# Designing an antibody Fv against a bacterial nuclease

The target is a nuclease from an Erysipelotrichaceae bacterium, possibly a single domain of it.

Target sequence: MNFVTYFTYKAVLNKIVDADTLDATLDLGFSVFKKVRCRLAGINAPELSTPEGKIAKQFLIETLPLNSEITVESKGYDKYGRSIAVIYFNGESINKKLLDTGHAVPYI

Starting Fv, with VH and VL each numbered sequentially: VH: EVQLQQSGAELVRAGSSVKMSCKASGYSFTKGQMNWVKQRPGQGLEWIGYIYHDPPFTKYNEKFKGKTTLTVDKSSSTAYMQLRSLTSEDSAVYFCARMSFLLDGGFEIYWGQGTTLTVSS VL: DIQMTQTTSSLSASLGDRVTISCRASQDIKKVLNWYQQKPDGTVSLLIYYAKNLQSGVPSRFSGSGSGTDYSLTISNLEQEDIATYFCQQLWRFPLTFGGGTKLEIK

The predicted pose of the binder on its target:
Amino acid sequence: MNFVTYFTYKAVLNKIVDADTLDATLDLGFSVFKKVRCRLAGINAPELSTPEGKIAKQFLIETLPLNSEITVESKGYDKYGRSIAVIYFNGESINKKLLDTGHAVPYI
Amino acid sequence: EVQLQQSGAELVRAGSSVKMSCKASGYSFTKGQMNWVKQRPGQGLEWIGYIYHDPPFTKYNEKFKGKTTLTVDKSSSTAYMQLRSLTSEDSAVYFCARMSFLLDGGFEIYWGQGTTLTVSS
Amino acid sequence: DIQMTQTTSSLSASLGDRVTISCRASQDIKKVLNWYQQKPDGTVSLLIYYAKNLQSGVPSRFSGSGSGTDYSLTISNLEQEDIATYFCQQLWRFPLTFGGGTKLEIK
């Protein structure tokens, strides 16, 4: 029997690095907080060096106000220590919104 | 069940413009990315672009910039494609296709039946 | 732009055959590739998404495989209803380009 465990945290958005990467402070409970860099799961945004990447980052900035409360559903970590995550704001998945608006493509 | 109903066949003169429609019905009637695809006989499928309706945002294949304008009417769940300065090269079947990305990593796409455009000289 | 090539434009096979349709990308598309079926009446539907995932309602005789630049669609136990044209499409980079199509006929 295998257990599937989801690690879902309330968080505060600290910084948008690019359209598929952001920094957040996670509330781990018991007054324990951790700053993590999140890589948005399942999507690939254009590189920030391109016009498309700058547009995608700006869209994310307009969608997620700094210091707002977000929910981080961590799917694991990559080799750089980034949380591979689905990000929710106001009940909507930001990962999905980036796909639906064409600012990102699927990354499997 | 999502269905896309496209407007009827068009026969138009070269140099004119045409506007065709794609009406979505079912429970997924106002959200998502509406794509447009061109199919000429003996030539494969070409992606034209998409429109996302809220807020309005379009992305075009560079080949079709200046030729096409994509719009939506949220209240009627209808997407539109206008083709301008028509030539015989624009004679084709045009499909709309609604793409939906699922949170579990799934994917859905729904195709309209196609609209045939014939451009007469 | 990413070029998608289906080198076989037309394919004839017999009922019950196993056929494989190839699709090659000009660069790595990270398995972000769909397969579509277009029936003779013009109707287009999804068969396979993200290289290998069978769309709900599609018979299990259809399967997809591949990675990097090389992808294939396999139809086992060919049936009359499989007469169609098959297209691949990459969704890794805009513009979202299609292969030229492979028309399948029953001889």

All structures and binding effects described here are computed predictions; none has been measured.

## Round 1: What does VH Y52K + F57V do?

VH Tyr52 rests against target Asp100 and Thr101, while VH Phe57 lies against target His103. Replacing these rings with lysine and valine gives a poorer predicted binder, so the starting design stays.

The variant cannot be placed reliably on the target. Losing broad aromatic surfaces may be the cause, but the two substitutions cannot be judged separately here.

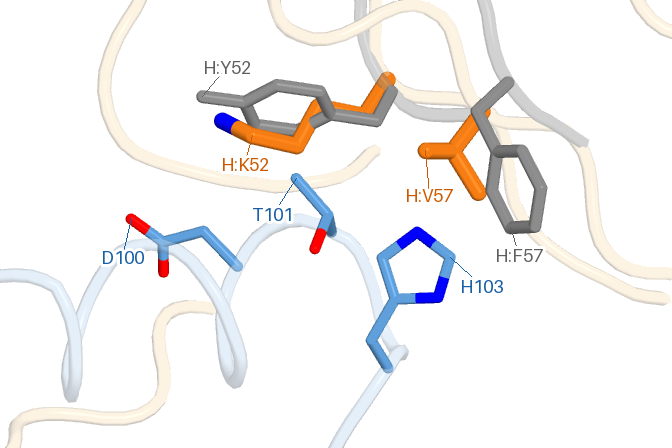
VH Y52K + F57V is laid onto the earlier pose, with old side chains in gray, new ones in orange, and target Asp100, Thr101 and His103 in blue. Dashes in these pictures mark polar contacts in a single prediction; the discussion ignores those that don't recur across predictions.

## Round 2: How does arginine fare at VH 52?

VH Y52R changes only the tyrosine beside target Asp100 and Thr101. Predicted binding is weaker, and the substitution is dropped.

No dependable pose emerges. Arginine could in principle pair with the target's aspartate, but a long, flexible side chain probably fits this helical surface less well than a flat ring.

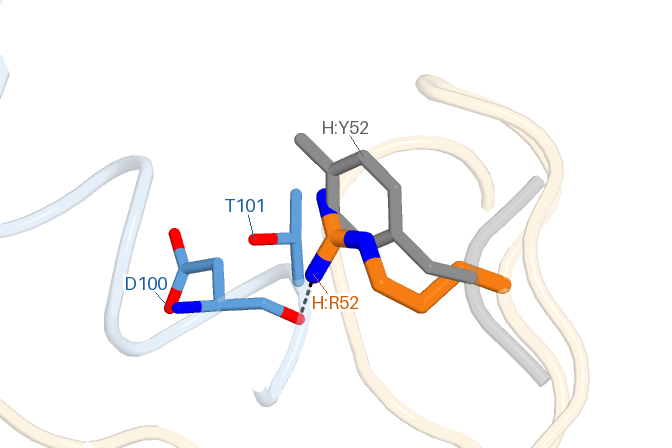
VH Y52R is shown beside target Asp100 and Thr101.

## Round 3: What happens with an acid at VH 103?

VH Leu103, in CDR-H3, leans on target Lys96, and VH L103D swaps it for a negatively charged residue of similar size. The change is predicted to stabilize the complex, making this the best design so far.

The aspartate only grazes target Val86, Tyr88, Ser93 and Lys96. Elsewhere, VH Lys31 gains a salt bridge to target Glu92, VH Tyr50 gains a hydrogen bond to the backbone of target Asp100, and VH Phe57 leaves target His103. An acid plausibly suits the nearby lysine, though the benefit may come from these wider adjustments.

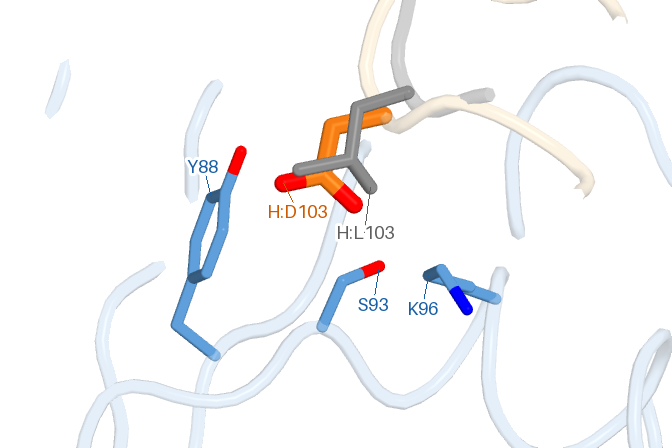
VH L103D appears with target Tyr88, Ser93 and Lys96.

## Round 4: Does the hydroxyl of VH Tyr52 matter?

VH Tyr52 now hydrogen-bonds to target Asp100 as well as lying against it and Thr101. VH Y52F removes just the hydroxyl. By the model, the variant is much less likely to bind, so tyrosine stays.

Its placement is uncertain, but so small a chemical change is informative. The ring alone appears insufficient, and the hydrogen bond is the likely missing piece.

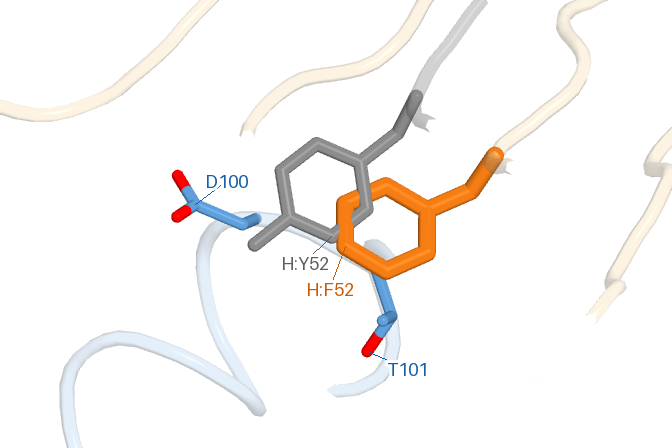
VH Y52F is drawn next to target Asp100 and Thr101.

## Round 5: Can methionine stand in for VL Tyr50?

VL Tyr50, in CDR-L2, sits against target Pro106 and Ile108 at the end of the target chain. With VL Y50M, predicted binding is far weaker, and the change is discarded.

The model settles on no clear arrangement. Methionine is hydrophobic but flexible, and it probably cannot replace the flat face that an aromatic ring offers a proline.

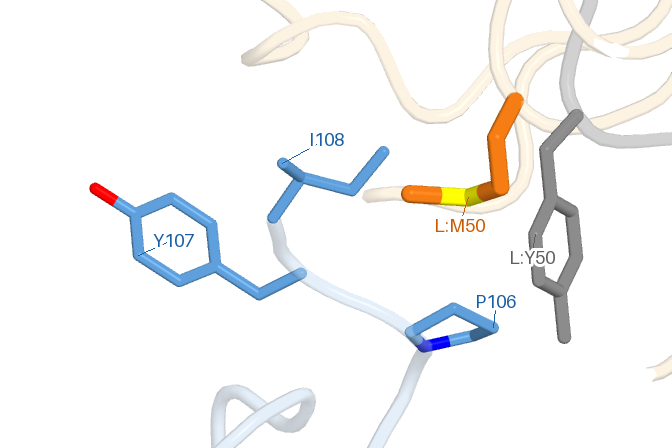
VL Y50M is shown with target Pro106, Tyr107 and Ile108.

## Round 6: What comes of VL Y50F + L91A?

This pair takes the hydroxyl off VL Tyr50, beside target Pro106 and Ile108, and shortens VL Leu91, which brushes target Val105 and Pro106. The result is far inferior by the score, and neither substitution is kept.

There is no trustworthy pose to inspect. The hydroxyl may matter, or alanine may leave a gap beside the target's proline; this round cannot distinguish the two.

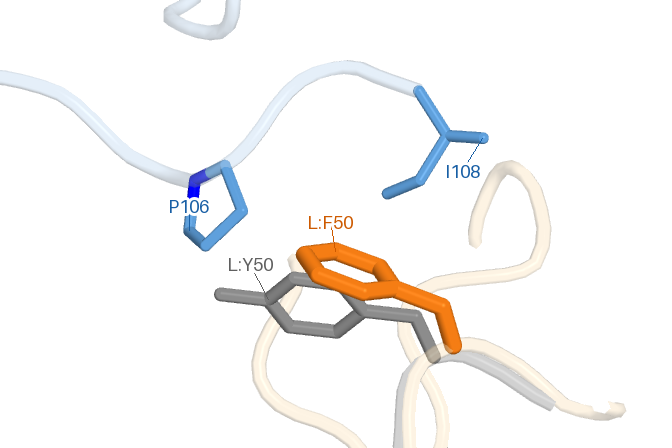
VL Y50F is overlaid on the earlier pose near target Pro106 and Ile108.

## Round 7: What does VH G32S + VL W92V change?

VH Gly32 has no lasting contact with the target, whereas VL Trp92 lies across target Asn44, Val105 and Tyr107. Changing them to serine and valine yields a better predicted binder, and both substitutions are carried forward.

VH Ser32 still makes no steady contact, and VL Val92 only skims target Val105, so the contacts do not explain the gain. Serine might restrain CDR-H1, or the bulky tryptophan might have been an awkward fit, but neither substitution can be credited alone.

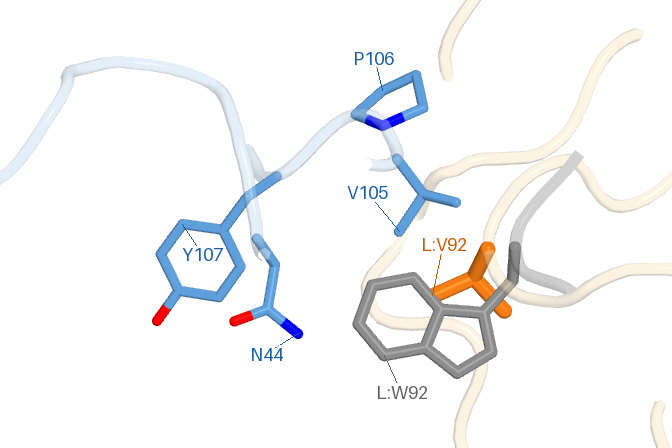
VL W92V appears among target Asn44, Val105, Pro106 and Tyr107.

## Round 8: How do arginines fare at VH 33 and 50?

VH Gln33 hydrogen-bonds to the backbone of target Leu99 and Asp100, and VH Tyr50 to that of target Asp100 and Gly102. VH Q33R + Y50R is predicted to destabilize the complex greatly and is set aside.

The new contacts cannot be read with confidence. Bonds to a backbone demand the right reach and angle, which two long, mutually repelling side chains may be unable to supply.

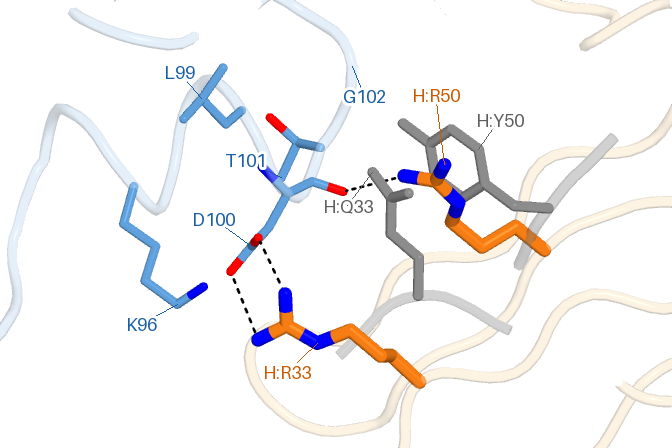
VH Q33R + Y50R is shown with target Lys96, Leu99, Asp100, Thr101 and Gly102.

## Round 9: What does asparagine do at VH 100?

VH S100N lengthens a CDR-H3 serine that has no consistent contact with the target. Predicted binding is stronger, and this becomes the best design so far.

VH Asn100 hydrogen-bonds to target Lys96, as does the backbone of neighboring VH Phe101, while VH Tyr50 settles against target Asp100. The longer amide probably reaches a lysine that serine could not, and its oxygen is a natural acceptor for that side chain.

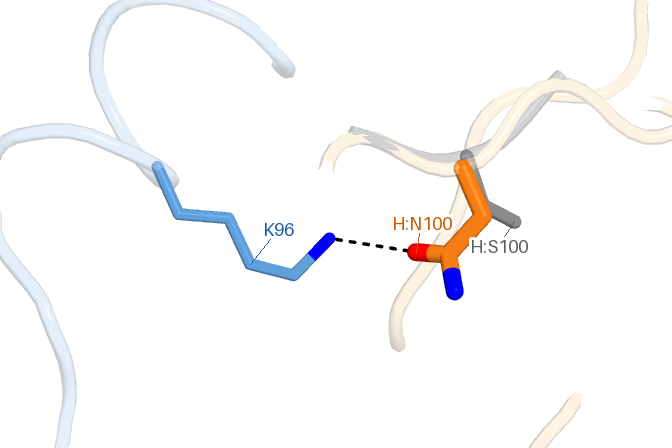
VH S100N is drawn beside target Lys96.

## Round 10: What follows from VH F101K + D103Y?

Besides its backbone bond to target Lys96, VH Phe101 nestles against target Leu99 and Pro106. VH Asp103 lightly contacts target Val86, Tyr88, Ser93 and Lys96. Substituting lysine and tyrosine makes a much poorer predicted binder, which is not retained.

No reliable structure results. Lysine would bring a charge to a hydrophobic patch, and tyrosine would add bulk while removing an acid near target Lys96. Either could be responsible.

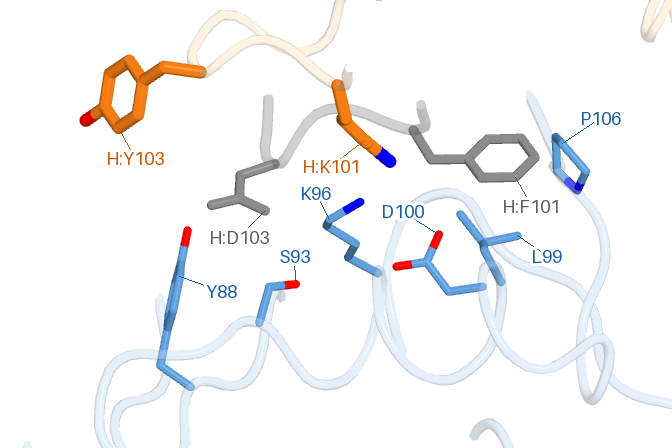
VH F101K + D103Y is laid onto the earlier pose with target Tyr88, Ser93, Lys96, Leu99, Asp100 and Pro106.

## Round 11: What if the charge at VH 31 is reversed?

VH Lys31 forms a salt bridge with target Glu92, and its backbone hydrogen-bonds to target Lys96. VH K31D leaves predicted binding about the same, so lysine remains.

The salt bridge disappears, the backbone bond persists, and VH Tyr52 gains a hydrogen bond to target Lys97. Either the bridge contributes little or other interactions offset its loss.

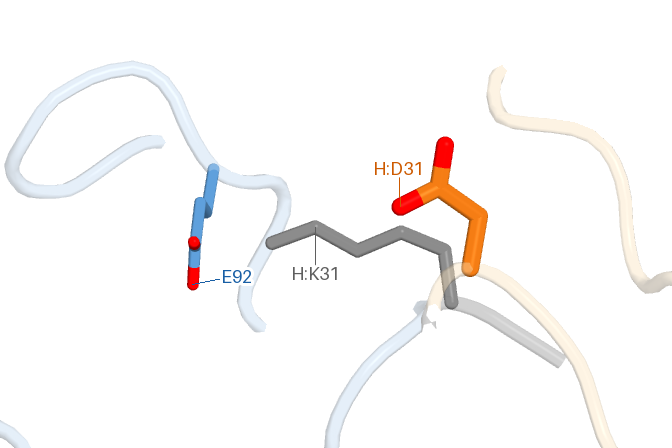
VH K31D is shown near target Glu92.

## Round 12: What is the effect of VH F101L + VL L91D?

VH Phe101 contacts target Leu99 and Pro106 and bonds through its backbone to target Lys96. VL Leu91 just reaches target Val105 and Pro106. With leucine and aspartate in their respective places, the Fv is far less likely to bind, by the model, and both changes are dropped.

The pose is unresolved. Both positions border the same proline, so losing the ring, adding a charge beside nonpolar residues, or both could account for the result.

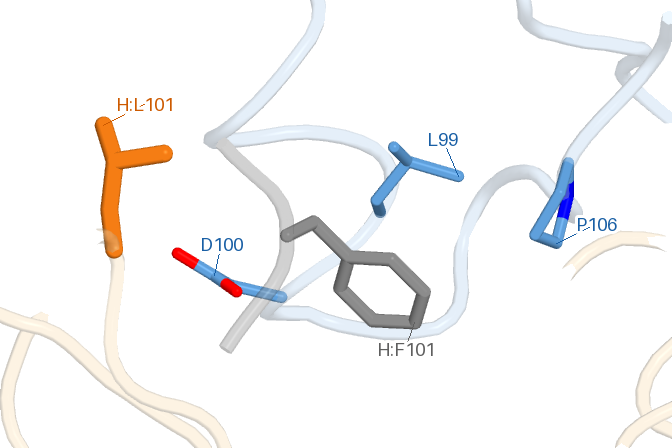
VH F101L is overlaid on the earlier pose beside target Leu99, Asp100 and Pro106.

## Round 13: How does lysine alone fare at VH 52?

VH Y52K, this time unaccompanied, replaces the tyrosine that hydrogen-bonds to target Asp100 and rests on it and Thr101. Predicted binding is much weaker, and the best design so far is unchanged.

VH Lys52 does form a salt bridge with target Asp100, but it also lies near the like charge of target Lys96. The pose shifts, and VH Gln33 trades its close fit and its bonds to the backbone of target Leu99 and Asp100 for a different hydrogen bond to that aspartate. The salt bridge apparently cannot repay the repulsion and the lost fit.

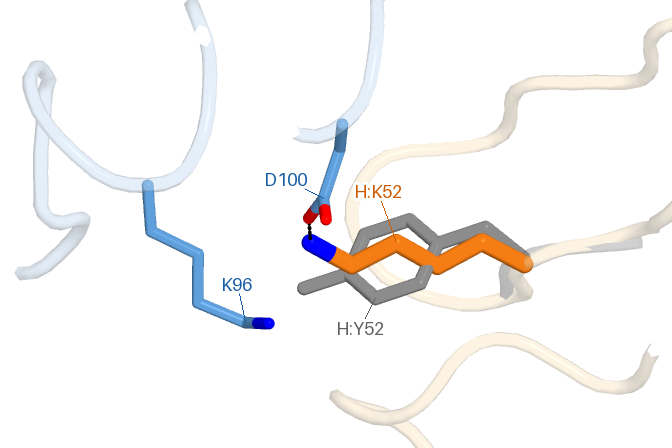
VH Y52K appears with target Lys96 and Asp100, with the old binder laid onto the new pose.

## Round 14: What does tyrosine do at VH 31?

VH K31Y puts a ring in place of the lysine that pairs with target Glu92 and bonds through its backbone to target Lys96. The variant is inferior by the score and is left behind.

Only the backbone bond survives. Aspartate also lost the salt bridge without a clear penalty, so that loss is an incomplete explanation. Tyrosine may simply offer nothing in return on this highly charged surface.

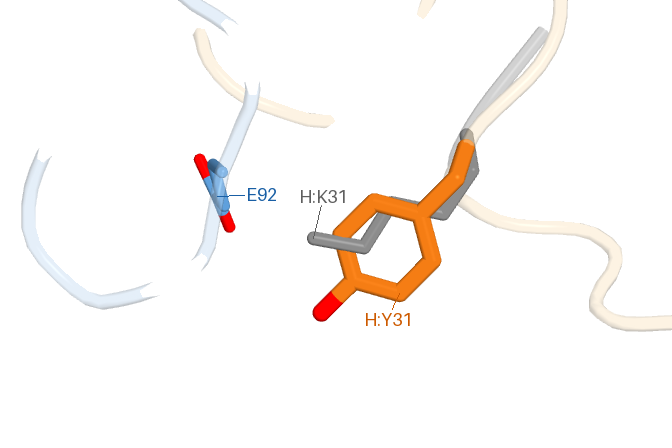
VH K31Y is drawn near target Glu92.

## Round 15: How do lysines fare at VH 33 and 103?

VH Q33K + D103K replaces the glutamine bonded to the backbone of target Leu99 and Asp100, and the aspartate loosely touching target Val86, Tyr88, Ser93 and Lys96. The pair is predicted to destabilize the complex severely and is rejected.

The model finds no convincing placement. Lost backbone bonds and added positive charge near target Lys96 are both plausible causes.

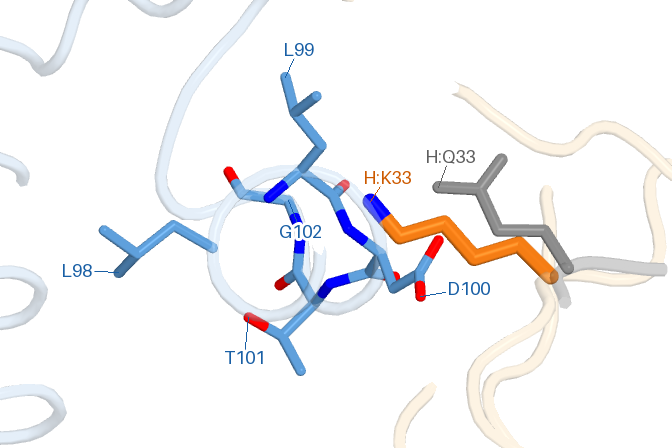
VH Q33K is laid onto the earlier pose beside target Leu98 through Gly102.

## Round 16: What does VH Y52R do in the current design?

The Fv has changed since round 2, and VH Tyr52 now adds a hydrogen bond to target Asp100 to its contact with that residue and Thr101. Here VH Y52R gives a far poorer predicted binder, so tyrosine is retained.

The pose is again uncertain. Taken with phenylalanine and lysine, this suggests that the site needs the ring and hydroxyl together.

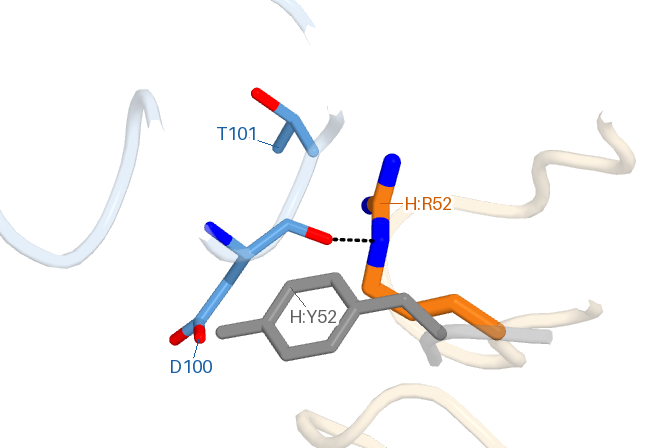
VH Y52R is shown next to target Asp100 and Thr101.

## Round 17: What happens with isoleucine at VH 29?

VH Phe29, in CDR-H1, makes no sustained contact with the target. VH F29I is more likely to bind, by the model, and becomes the best design so far.

Isoleucine makes no steady contact either. However, VH Asp103 now sits against target Tyr88 and hydrogen-bonds to it, while its backbone bonds to target Ser93. The effect is probably indirect, perhaps through repacking beneath the binding loops.

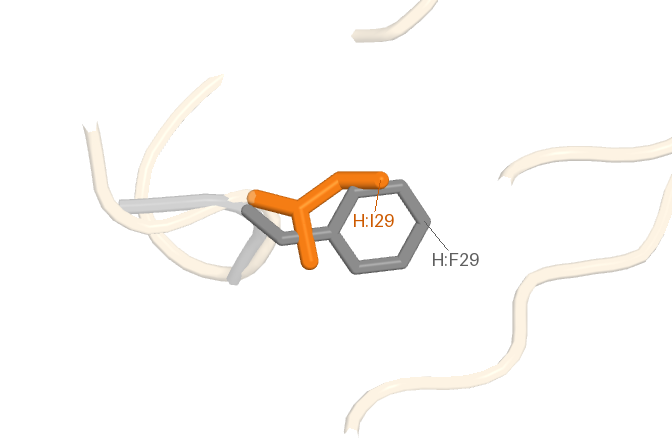
VH F29I is shown with no target residue close enough to draw.

## Round 18: Does branching matter at VL 91?

VL L91I moves the branch point of a side chain in light contact with target Val105 and Pro106. Predicted binding is essentially unchanged, and leucine stays.

VL Ile91 rests more fully on target Pro106 but no longer touches target Val105. The two similarly sized nonpolar residues seem to serve equally well.

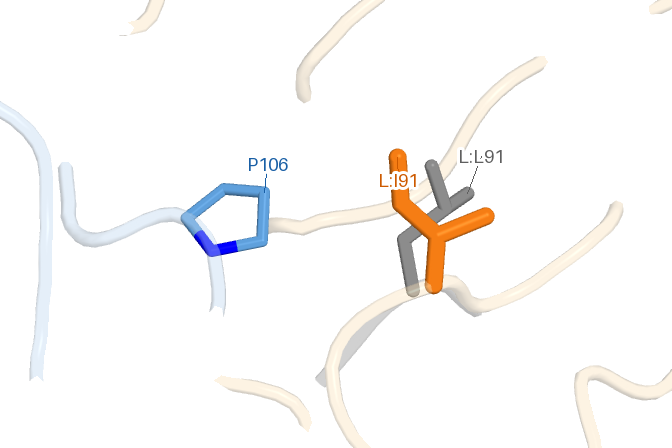
VL L91I is drawn beside target Pro106.

## What does this target want from a binder?

The best design overall comes from round 17 and carries VH F29I + G32S + S100N + L103D with VL W92V. Its predicted binding is far stronger than that of the starting Fv, and its interface is modelled with confidence.

Final sequence: VH: EVQLQQSGAELVRAGSSVKMSCKASGYSITKSQMNWVKQRPGQGLEWIGYIYHDPPFTKYNEKFKGKTTLTVDKSSSTAYMQLRSLTSEDSAVYFCARMNFLDDGGFEIYWGQGTTLTVSS VL: DIQMTQTTSSLSASLGDRVTISCRASQDIKKVLNWYQQKPDGTVSLLIYYAKNLQSGVPSRFSGSGSGTDYSLTISNLEQEDIATYFCQQLVRFPLTFGGGTKLEIK

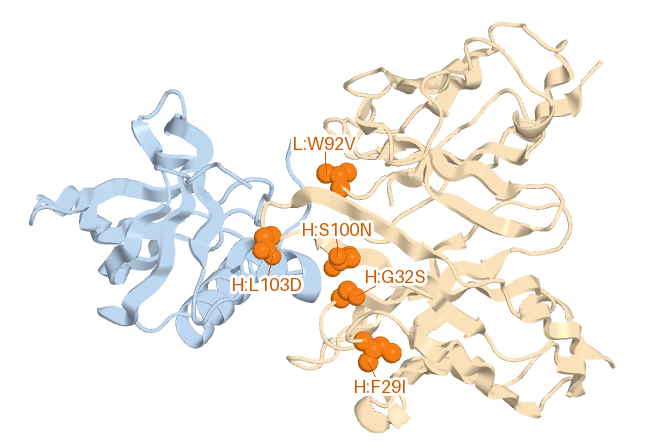
The whole final complex shows the target in pale blue and the binder in pale orange, with side chains that differ from the start as orange spheres.

Along the target's helix from Lys96 to Thr101, the predictions favor neutral, well-placed hydrogen-bonding groups. The clearest case is VH Tyr52, whose ring and hydroxyl meet target Asp100. VH Gln33 and Tyr50 engage the nearby target backbone, and the amide of VH Asn100 reaches target Lys96. Beside the helix, aspartate is favored over leucine at VH 103, facing target Tyr88 and Ser93.

Around target Leu99, Pro106 and Ile108, the favored surface is aromatic and nonpolar: VH Phe101 and VL Tyr50, supported by VL Val32 and leucine or isoleucine at VL 91. The evidence for VH Gln33, Tyr50 and Phe101 is less direct, since each was changed only alongside another residue. VH 31 accepts lysine or aspartate better than tyrosine, and VH Ile29 shows that a residue away from the target can still improve predicted binding.

The predictions argue against new lysines or arginines facing the helix, where target Asp100 has Lys96 close by, and against giving up VH Tyr52 or VL Tyr50. They also give no reason to keep a side chain just for its broad contact, since the design improves in the round that removes VL Trp92.